The starting design is a nanobody, a single-domain binder of 116 residues, posed against a bacterial phosphatase, or possibly one domain of it. All three CDR loops touch the target, and so do a few framework positions. Both the structures and the changes in binding described here are computed; nothing has been measured at the bench. Residues are numbered sequentially along each chain, not by an antibody scheme.

Target sequence: MIIKRKNVLDADPIPVDKALQLIDLLDEHQIHGLMYVDDAMLYERPTGHVVRTSRWAQTLPPEQRPTFTQVSSLAQAARGVNAVWEVCAYR

Starting binder sequence: EVQLQASGGGLVQAGGSLRLSCAASRSIAGFFFSGWYRQAPGKQRELVASIRRSGRTKYPDSVKGRFAISRDNAENTVYLQMNSLKPEDTAVYYCNTVSFPRGSFWGQGTQVTVSS

Backbone model:
Amino acid sequence: MIIKRKNVLDADPIPVDKALQLIDLLDEHQIHGLMYVDDAMLYERPTGHVVRTSRWAQTLPPEQRPTFTQVSSLAQAARGVNAVWEVCAYR
Amino acid sequence: EVQLQASGGGLVQAGGSLRLSCAASRSIAGFFFSGWYRQAPGKQRELVASIRRSGRTKYPDSVKGRFAISRDNAENTVYLQMNSLKPEDTAVYYCNTVSFPRGSFWGQGTQVTVSS
């Protein structure tokens, strides 16, 4: 199963309620996701998609790279931020 | 693809102001990084202003307090306001933006010349 929230919402951030619903869906299917908030990409486990996204980020000049930060819970992190810009997951 | 068109350069006397514009071919609200770089003859290209999707800005000390980056999502445009210009600011200015996952995009340069 592939769950990907593409950049179709670039104009506006994802409402936190919707981000939490997406995170719950990932948890139900035991899929490890990547969540982009502010200037950081948050993840719970360094698997699959997280590794591929990190590899892509390394192609950018250092000053342009996002920060990758491991958290224990994406749901908890989402409640503490001003905006969630993207939630992505691939198996 | 994102196409960027930089404009607003020109000749200005020291102490003057210029406003550079970087028009994007699509929405910029989700661009996670936008920046202005400059390159003077014989020097490496350097970042002079950046703005992140969060709205966080950064400037090197050489322009801090004189330059201000901003964005206008309604016009798909990133601006660089340059005040108190000095001859040392003379360079070709380039805009850049990064959109996950589409990549990094660069505009054409616009010449800024500051006379003493």
């Amino acid at each position: 199963m592939i769950i990907k929230r593409k950049n179709v919402l670039d104009a506006d951030p994802i409402p936190v309620d919707k981000a939490l619903q997406l995170i719950d869906l990932l948890d139900e299917h035991q899929i490890h996701g990547l969540m982009y908030v502010d200037d950081a990409m948050l993840y719970e486990r360094p698997t699959g998609h997280v590794v591929r996204t990190s590899r892509w980020a390394q192609t950018l000049p250092p000053e342009q790279r996002p920060t990758f930060t491991q958290v224990s819970s994406l749901a908890q992190a989402a409640r503490g931020v001003n905006a969630v810009w993207e939630v992505c997951a691939y198996r | 693809e994102v196409q960027l068109q930089a404009s607003g350069g020109g000749l200005v006397q020291a102490g003057g102001s210029l406003r550079l514009s970087c028009a994007a071919s699509r929405s910029i609200a989700g661009f996670f990084f936008s920046g202005w770089y400059r390159q003077a003859p014989g020097k490496q290209r350097e970042l002079v202003a950046s703005i992140r999707r969060s709205g966080r800005t950064k400037y090197p000390d050489s322009v801090k307090g004189r330059f201000a980056i901003s964005r206008d999502n309604a016009e798909n445009t990133v601006y660089l306001q340059m005040n108190s210009l000095k001859p040392e600011d003379t360079a070709v200015y380039y805009c850049n933006t990064v959109s996950f996952p589409r990549g990094s995009f660069w505009g054409q340069g616009t010449q800024v010349t500051v006379s003493s």

In the starting pose, CDR1 places Phe32 against target Tyr36 and Pro66, and Phe33 against target Glu63 and Gln64. From the framework, Tyr37 hydrogen-bonds to the same Glu63 and Gln64, while Leu47 packs on Glu63. CDR2 brings positive charge to an acidic patch: Arg56 forms a salt bridge with target Asp39, Arg52 packs on Asp39, and Ser54 hydrogen-bonds to it. CDR3 supplies Val98, which sits on target Trp56, Leu60 and Gln64, and Phe100, which sits among target Met41, Thr53, Trp56 and Glu86. Each candidate below is compared with the parent, meaning the best design so far.

## Candidate 1: P101R

This swap replaces Pro101, in CDR3, with arginine. The modelled interaction gets stronger, and P101R is carried into the new parent. Pro101 makes only slight contact with target Trp56. Arg101 instead packs on target Lys6, with Lys4 also near, so it sits close to two charges of its own sign. Elsewhere, the binder's Ala29 gains contact with target Trp85 and Phe100 reaches Ala40, while Phe32 and Arg53 both leave Tyr36. The like charges should count against arginine, so the local contacts do not explain the gain.

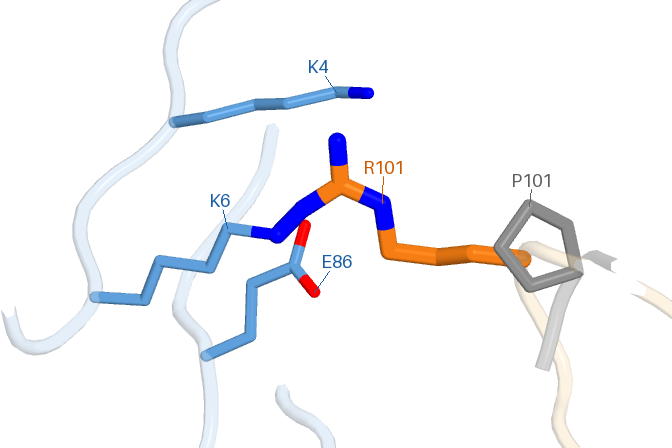
Close-up of P101R, with the old side chain in gray, the new one in orange, and target Lys4, Lys6 and Glu86 in blue. Dashes in these pictures mark polar contacts in a single prediction; the text follows the consensus of the predictions, so the two can differ.

## Candidate 2: G30L

Here Gly30, in CDR1, becomes leucine. The swap is predicted to be tolerated, with no real change, and the parent stays as it is. Gly30 lies at the margin of the interface, just grazing target Asp10, and Leu30 finds no lasting partner on the target either. Arg53 picks up a salt bridge with target Glu86, while Ala29 loses Trp85. A larger greasy side chain probably adds little when it has nothing to cover.

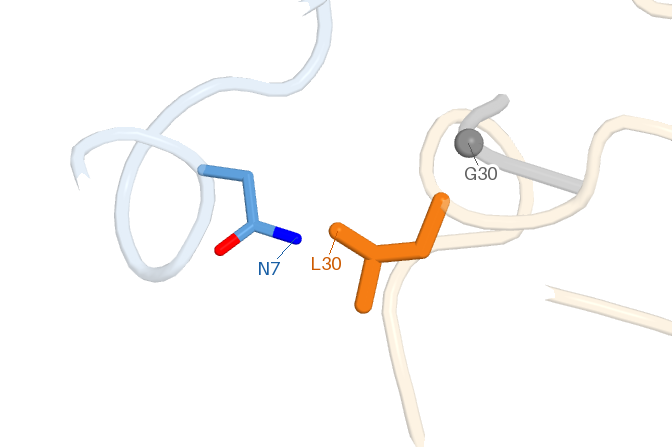
Close-up of G30L, with target Asn7 drawn.

## Candidate 3: F32A

This candidate cuts Phe32, in CDR1, back to alanine. The swap is predicted to be damaging, and the parent is kept. In the parent, Phe32 packs on target Asp39, Trp56 and Pro66; Ala32 has only a marginal contact with Tyr36. Val98 and Phe100 shift as well, with Val98 trading Trp56 for Gln64 and Phe100 trading Ala40 for Leu60. The likely reason for the loss is size: alanine is too small to replace the aromatic ring's contact with Trp56 and Pro66.

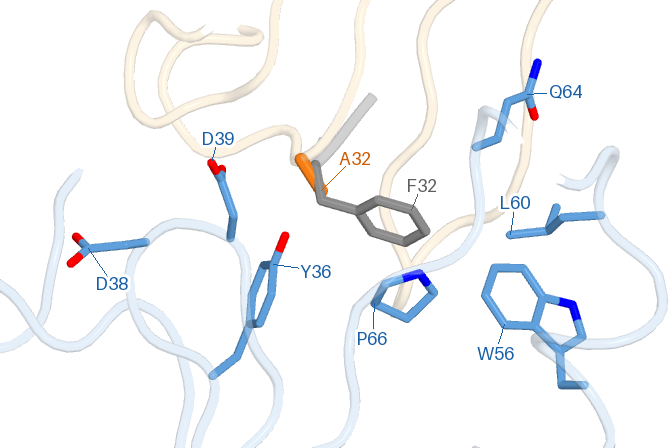
Close-up of F32A, with target Tyr36, Asp38, Asp39, Trp56, Leu60, Gln64 and Pro66 drawn.

## Candidate 4: F100Y

The swap at Phe100, in CDR3, is to tyrosine, which adds a hydroxyl to the ring. The modelled interaction is essentially unchanged, so the parent stands. Phe100 packs on target Tyr36, Ala40, Thr53, Pro66 and Phe68. Tyr100 keeps Tyr36, Thr53 and Pro66 but gives up Ala40 and Phe68. Both side chains are aromatic and similar in size, which may be why the pocket accepts either.

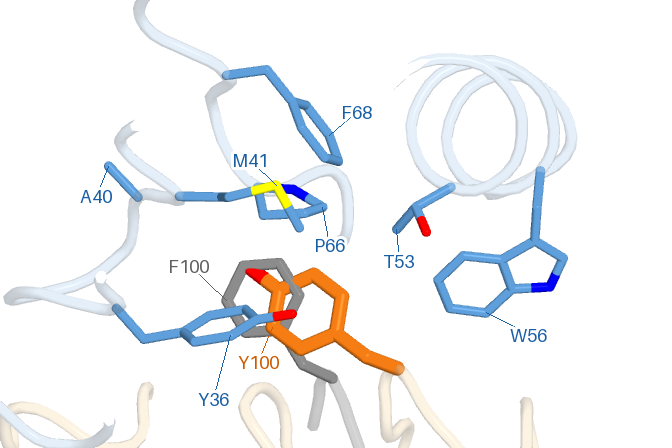
Close-up of F100Y, with target Tyr36, Ala40, Met41, Thr53, Trp56, Pro66 and Phe68 drawn.

## Candidate 5: R52K

Arg52, in CDR2, becomes lysine, which keeps the positive charge on a different side chain. The swap is predicted to be neutral, and the parent carries on unaltered. Arg52 packs on target Asp39 and hydrogen-bonds to the backbone of Glu63. Lys52 retains the Asp39 contact and loses the hydrogen bond. Keeping a positive charge beside an acidic residue may be part of why the change costs so little.

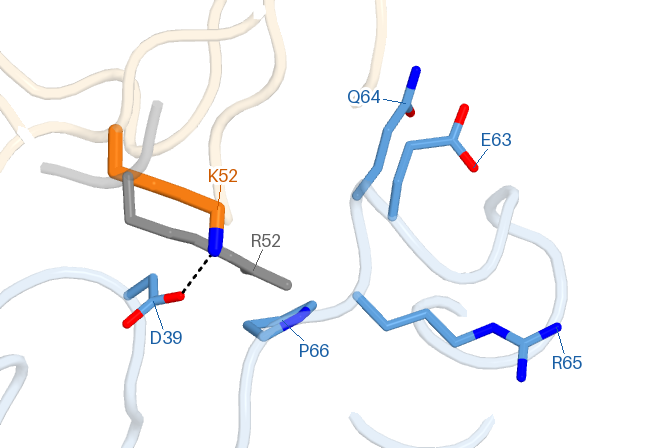
Close-up of R52K, with target Asp39, Glu63, Gln64, Arg65 and Pro66 drawn.

## Candidate 6: A29L

At Ala29, in CDR1, this candidate introduces leucine. No clear change is predicted, and the parent remains in place. Ala29 packs on target Ala11 and Trp85. Leu29 holds on to Ala11, drops Trp85 and takes up Asp10. One neighbor is exchanged for another, and the extra bulk brings no predicted benefit.

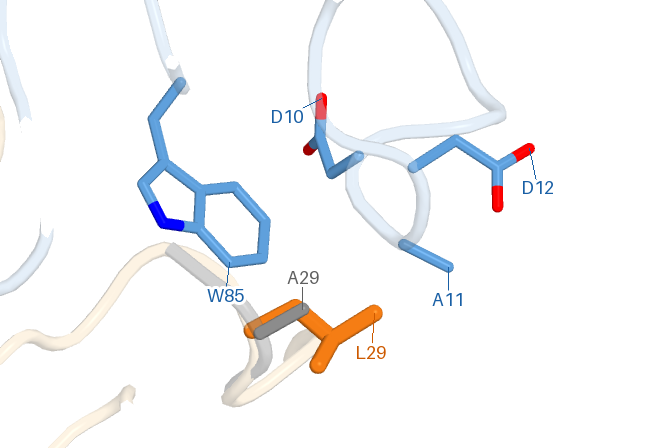
Close-up of A29L, with target Asp10, Ala11, Asp12 and Trp85 drawn.

## Candidate 7: F33N

Phe33, in CDR1, is exchanged for asparagine. The modelled interaction gets weaker, and the swap is not kept. Phe33 packs on target Glu63 and Gln64, whereas Asn33 has no more than a faint touch on Gln64. Arg56 gains a salt bridge with target Asp38 and Val98 regains Gln64, yet the overall prediction still falls. Asparagine is smaller and has no aromatic ring, so it probably leaves this surface poorly covered.

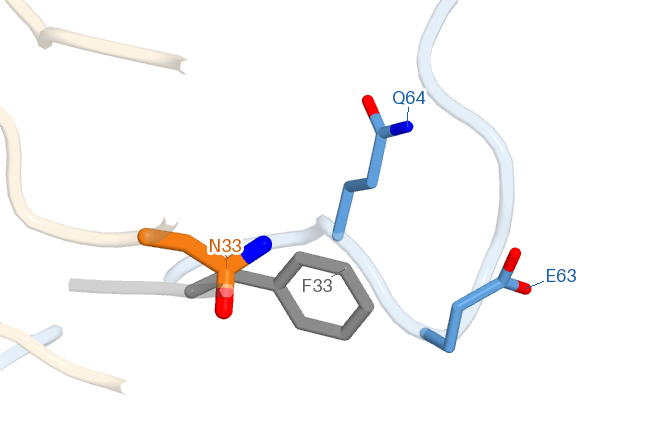
Close-up of F33N, with target Glu63 and Gln64 drawn.

## Candidate 8: A29P+R102F

Two swaps arrive together: Ala29, in CDR1, becomes proline, and Arg102, in CDR3, becomes phenylalanine. The pair is predicted to be advantageous, and both swaps join P101R in the new parent. Ala29 had packed on target Ala11 and Trp85, while Pro29 only skirts Glu86. Position 102 has no steady contact with the target before or after. The whole pose shifts, and Phe32 now reaches target Tyr36 and Leu60. Neither swap can be credited alone, and their own contacts do not account for the gain.

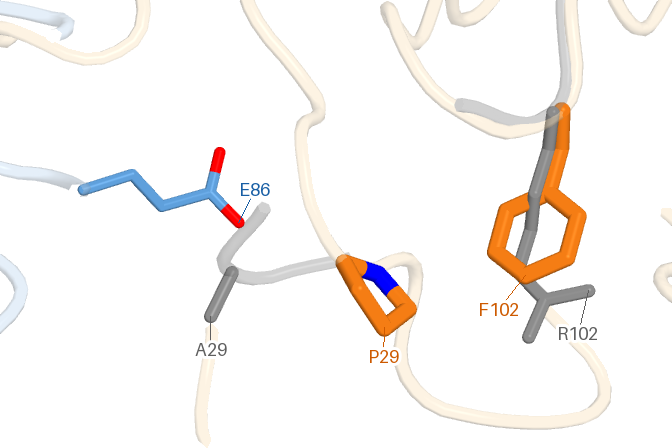
Close-up of A29P+R102F, with the old binder laid onto the new pose and target Glu86 drawn.

## Candidate 9: S54E+R101V

This candidate changes Ser54, in CDR2, to glutamate and Arg101, in CDR3, to valine. Together they are predicted to be damaging, and the parent is retained. Ser54 hydrogen-bonds to target Asp39 through both its backbone and its side chain; Glu54 packs on Asp38, with negative charges close by on both aspartates. In this parent Arg101 forms a salt bridge with target Glu86, which Val101 cannot make. Charge argues against both swaps, but their separate shares are unknown.

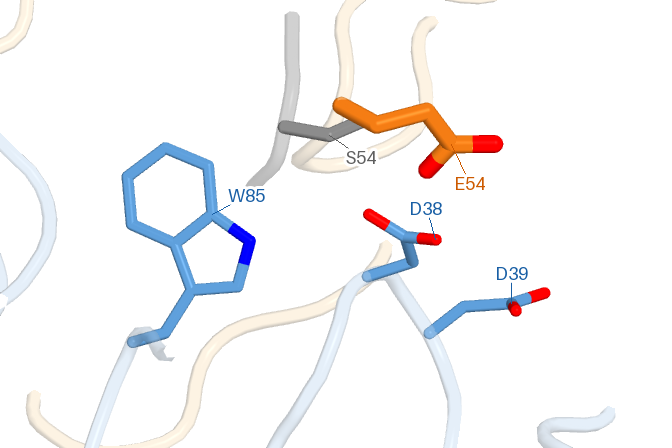
Close-up of S54E from the S54E+R101V candidate, with target Asp38, Asp39 and Trp85 drawn.

## Candidate 10: R52L

Arg52, in CDR2, is replaced by leucine, which removes its charge. The modelled interaction holds steady, and the parent does not change. Arg52 packs on target Asp39 and hydrogen-bonds to the backbone of Glu63, Gln64 and Arg65. Leu52 keeps only the Asp39 packing, and Ser54 also loses its backbone hydrogen bond to Asp39. The contacts alone suggest a cost that the prediction does not show; with lysine tolerated here too, these hydrogen bonds appear dispensable in the model.

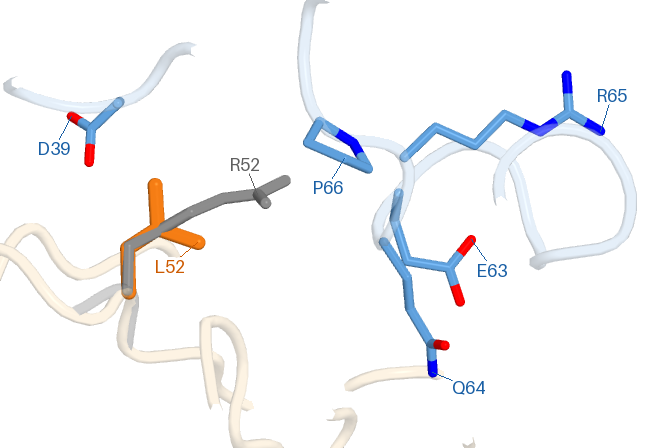
Close-up of R52L, with target Asp39, Glu63, Gln64, Arg65 and Pro66 drawn.

## Candidate 11: F32W+R53H

Phe32, in CDR1, becomes tryptophan while Arg53, in CDR2, becomes histidine. The modelled interaction gets much weaker, and neither swap goes forward. Phe32 packs on target Tyr36, Trp56, Leu60 and Pro66. Trp32 keeps Pro66, adds Asp39 and hydrogen-bonds to the backbone of Gln64, but it leaves the other three. His53 still packs on target Trp85 and loses Tyr36. The larger ring may fit this site less well, though the paired change cannot show which swap does the harm.

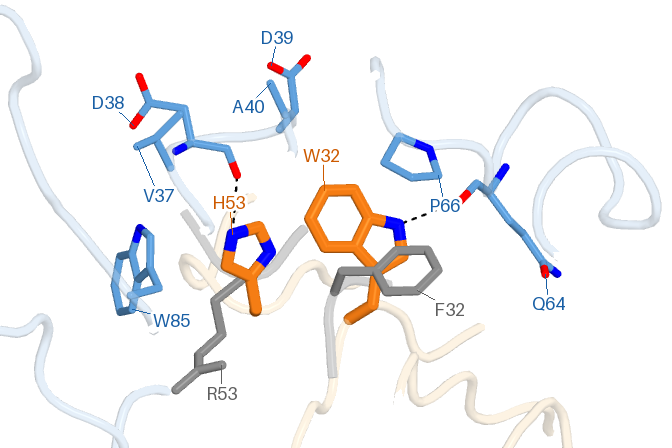
Close-up of F32W+R53H, with target Val37, Asp38, Asp39, Ala40, Gln64, Pro66 and Trp85 drawn.

## Candidate 12: G103P

This swap puts proline at Gly103, in CDR3. It is predicted to be damaging, so the parent is unchanged. Gly103 has only a glancing contact with target Trp56, and Pro103 has no steady one. Further off, Phe32 trades Tyr36 and Leu60 for Asp39, and Arg52 gains a salt bridge with Asp39. So little is lost at position 103 itself that the contacts leave the drop unexplained.

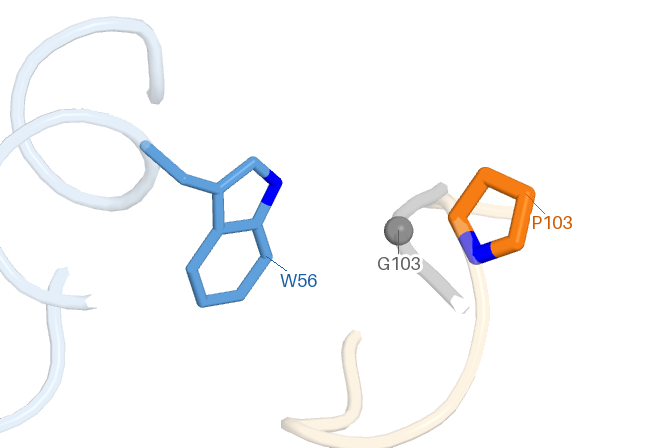
Close-up of G103P, with target Trp56 drawn.

## Candidate 13: F33M

Phe33, in CDR1, becomes methionine, which is also greasy but not aromatic. A large weakening of the interaction is predicted, and the swap is dropped. Met33 stays on target Gln64 but loses Glu63, and the framework's Leu47 comes away from Glu63 as well. The pose shifts, with new salt bridges from Arg52 to Asp39 and from Arg56 to Asp38 that do not make up the difference. Since asparagine also does worse here, the aromatic ring itself seems to matter.

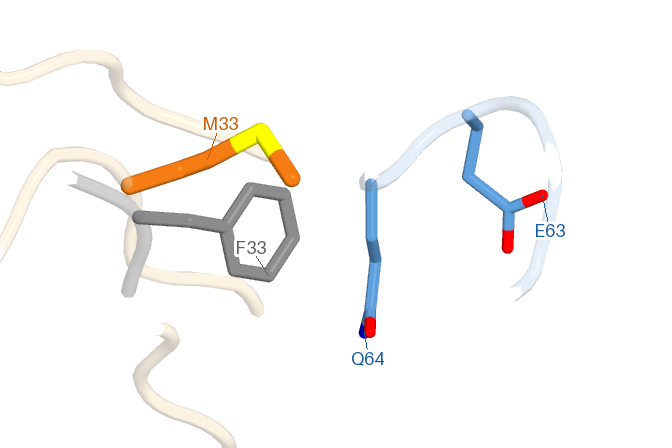
Close-up of F33M, with target Glu63 and Gln64 drawn.

## Candidate 14: S54T+V98F

Ser54, in CDR2, becomes threonine, and Val98, in CDR3, becomes phenylalanine. The combination is predicted to be severely damaging, and the parent survives intact. Thr54 leaves target Asp39 and packs on Trp85. Phe98 keeps Trp56 but trades Leu60 for Thr53. The pose moves, and Tyr37 loses its hydrogen bonds to target Glu63 and Gln64. The bulkier ring at 98 could be forcing that movement, but the pairing leaves this open.

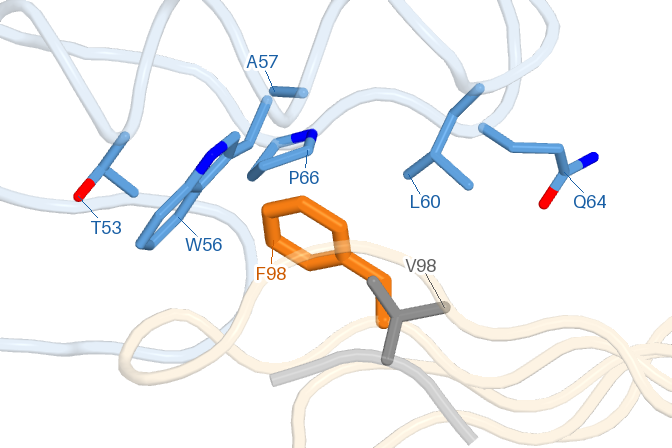
Close-up of V98F from the S54T+V98F candidate, with target Thr53, Trp56, Ala57, Leu60, Gln64 and Pro66 drawn.

## Candidate 15: G30L

Leucine is tried again at Gly30, in CDR1, now on the parent carrying A29P, P101R and R102F. The swap is predicted to be advantageous and becomes part of the new parent. Gly30 had offered a backbone hydrogen bond to target Glu86; Leu30 packs on Tyr36, Trp85 and Glu86. Arg52 gains a salt bridge with target Asp39, while Ser54 loses its hydrogen bonds there. The same leucine had no steady contact in the earlier parent, so its value probably depends on having this partly aromatic surface to cover.

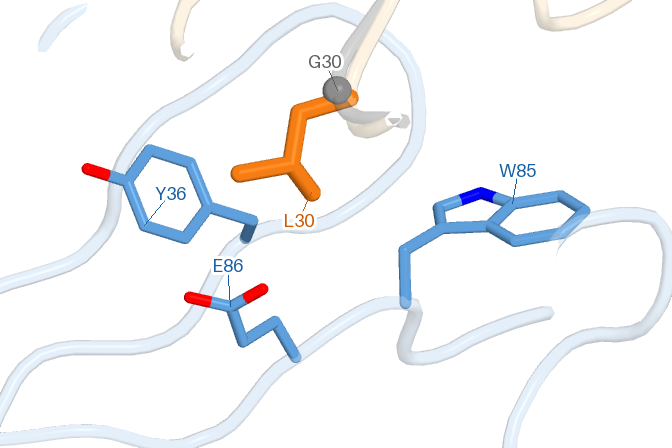
Close-up of G30L, with the old binder laid onto the new pose and target Tyr36, Trp85 and Glu86 drawn.

## Candidate 16: S54N

Ser54, in CDR2, becomes asparagine. The prediction barely moves, and the parent stays. Ser54 packs on target Asp38 in this parent, and Asn54 does the same. Both side chains are small, polar and uncharged, which plausibly explains why they are interchangeable here.

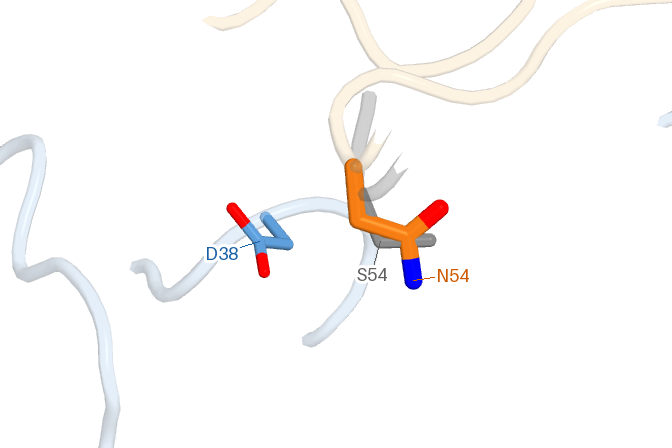
Close-up of S54N, with target Asp38 drawn.

## The final design and what the target wants

The best design overall is the parent left standing after the last candidate. It carries A29P, G30L, P101R and R102F, and its predicted interaction is far stronger than that of the starting design.

Final binder sequence: EVQLQASGGGLVQAGGSLRLSCAASRSIPLFFFSGWYRQAPGKQRELVASIRRSGRTKYPDSVKGRFAISRDNAENTVYLQMNSLKPEDTAVYYCNTVSFRFGSFWGQGTQVTVSS

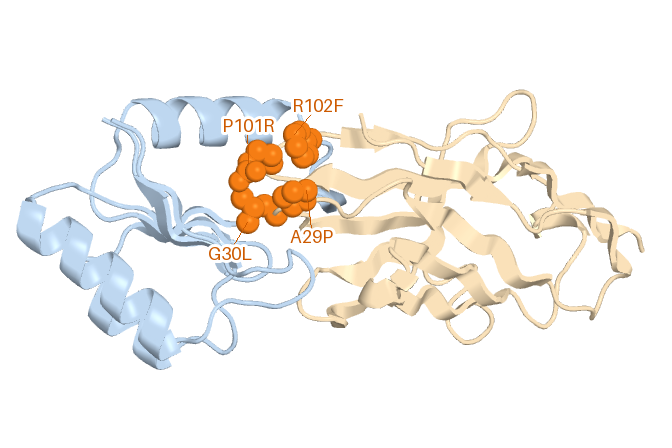
The whole final complex, with the target in pale blue, the binder in pale orange, and the side chains that differ from the start as orange spheres.

The predictions favor an aromatic core. Position 33 needs phenylalanine against target Glu63 and Gln64, since both asparagine and methionine weaken the modelled interaction. Position 32 also favors phenylalanine, near target Trp56 and Pro66: alanine is too small, and tryptophan fails in a pair that leaves its own effect uncertain. Position 100 accepts phenylalanine or tyrosine. Valine at 98 is the safer choice, though phenylalanine was tried there only alongside another swap.

Around that core, leucine at 30 is favored once the pose lets it cover target Tyr36 and Trp85. Arginine at 101 is favored over proline and can pair with target Glu86, despite the nearby lysines. Position 52 is forgiving, as arginine, lysine and leucine score alike. Position 54, facing target Asp38 and Asp39, takes serine or asparagine; glutamate adds unwelcome negative charge, although its test was also a paired one. The benefit of proline at 29 and phenylalanine at 102 is known only for the two together.

The clearest things to avoid are losing the ring at 33, shrinking 32, and placing proline at 103. Tyr37, Leu47 and Asn96 also touch target Glu63 or Gln64 in the final model, but no swap tests them, so keeping them is a cautious choice and not a demonstrated need.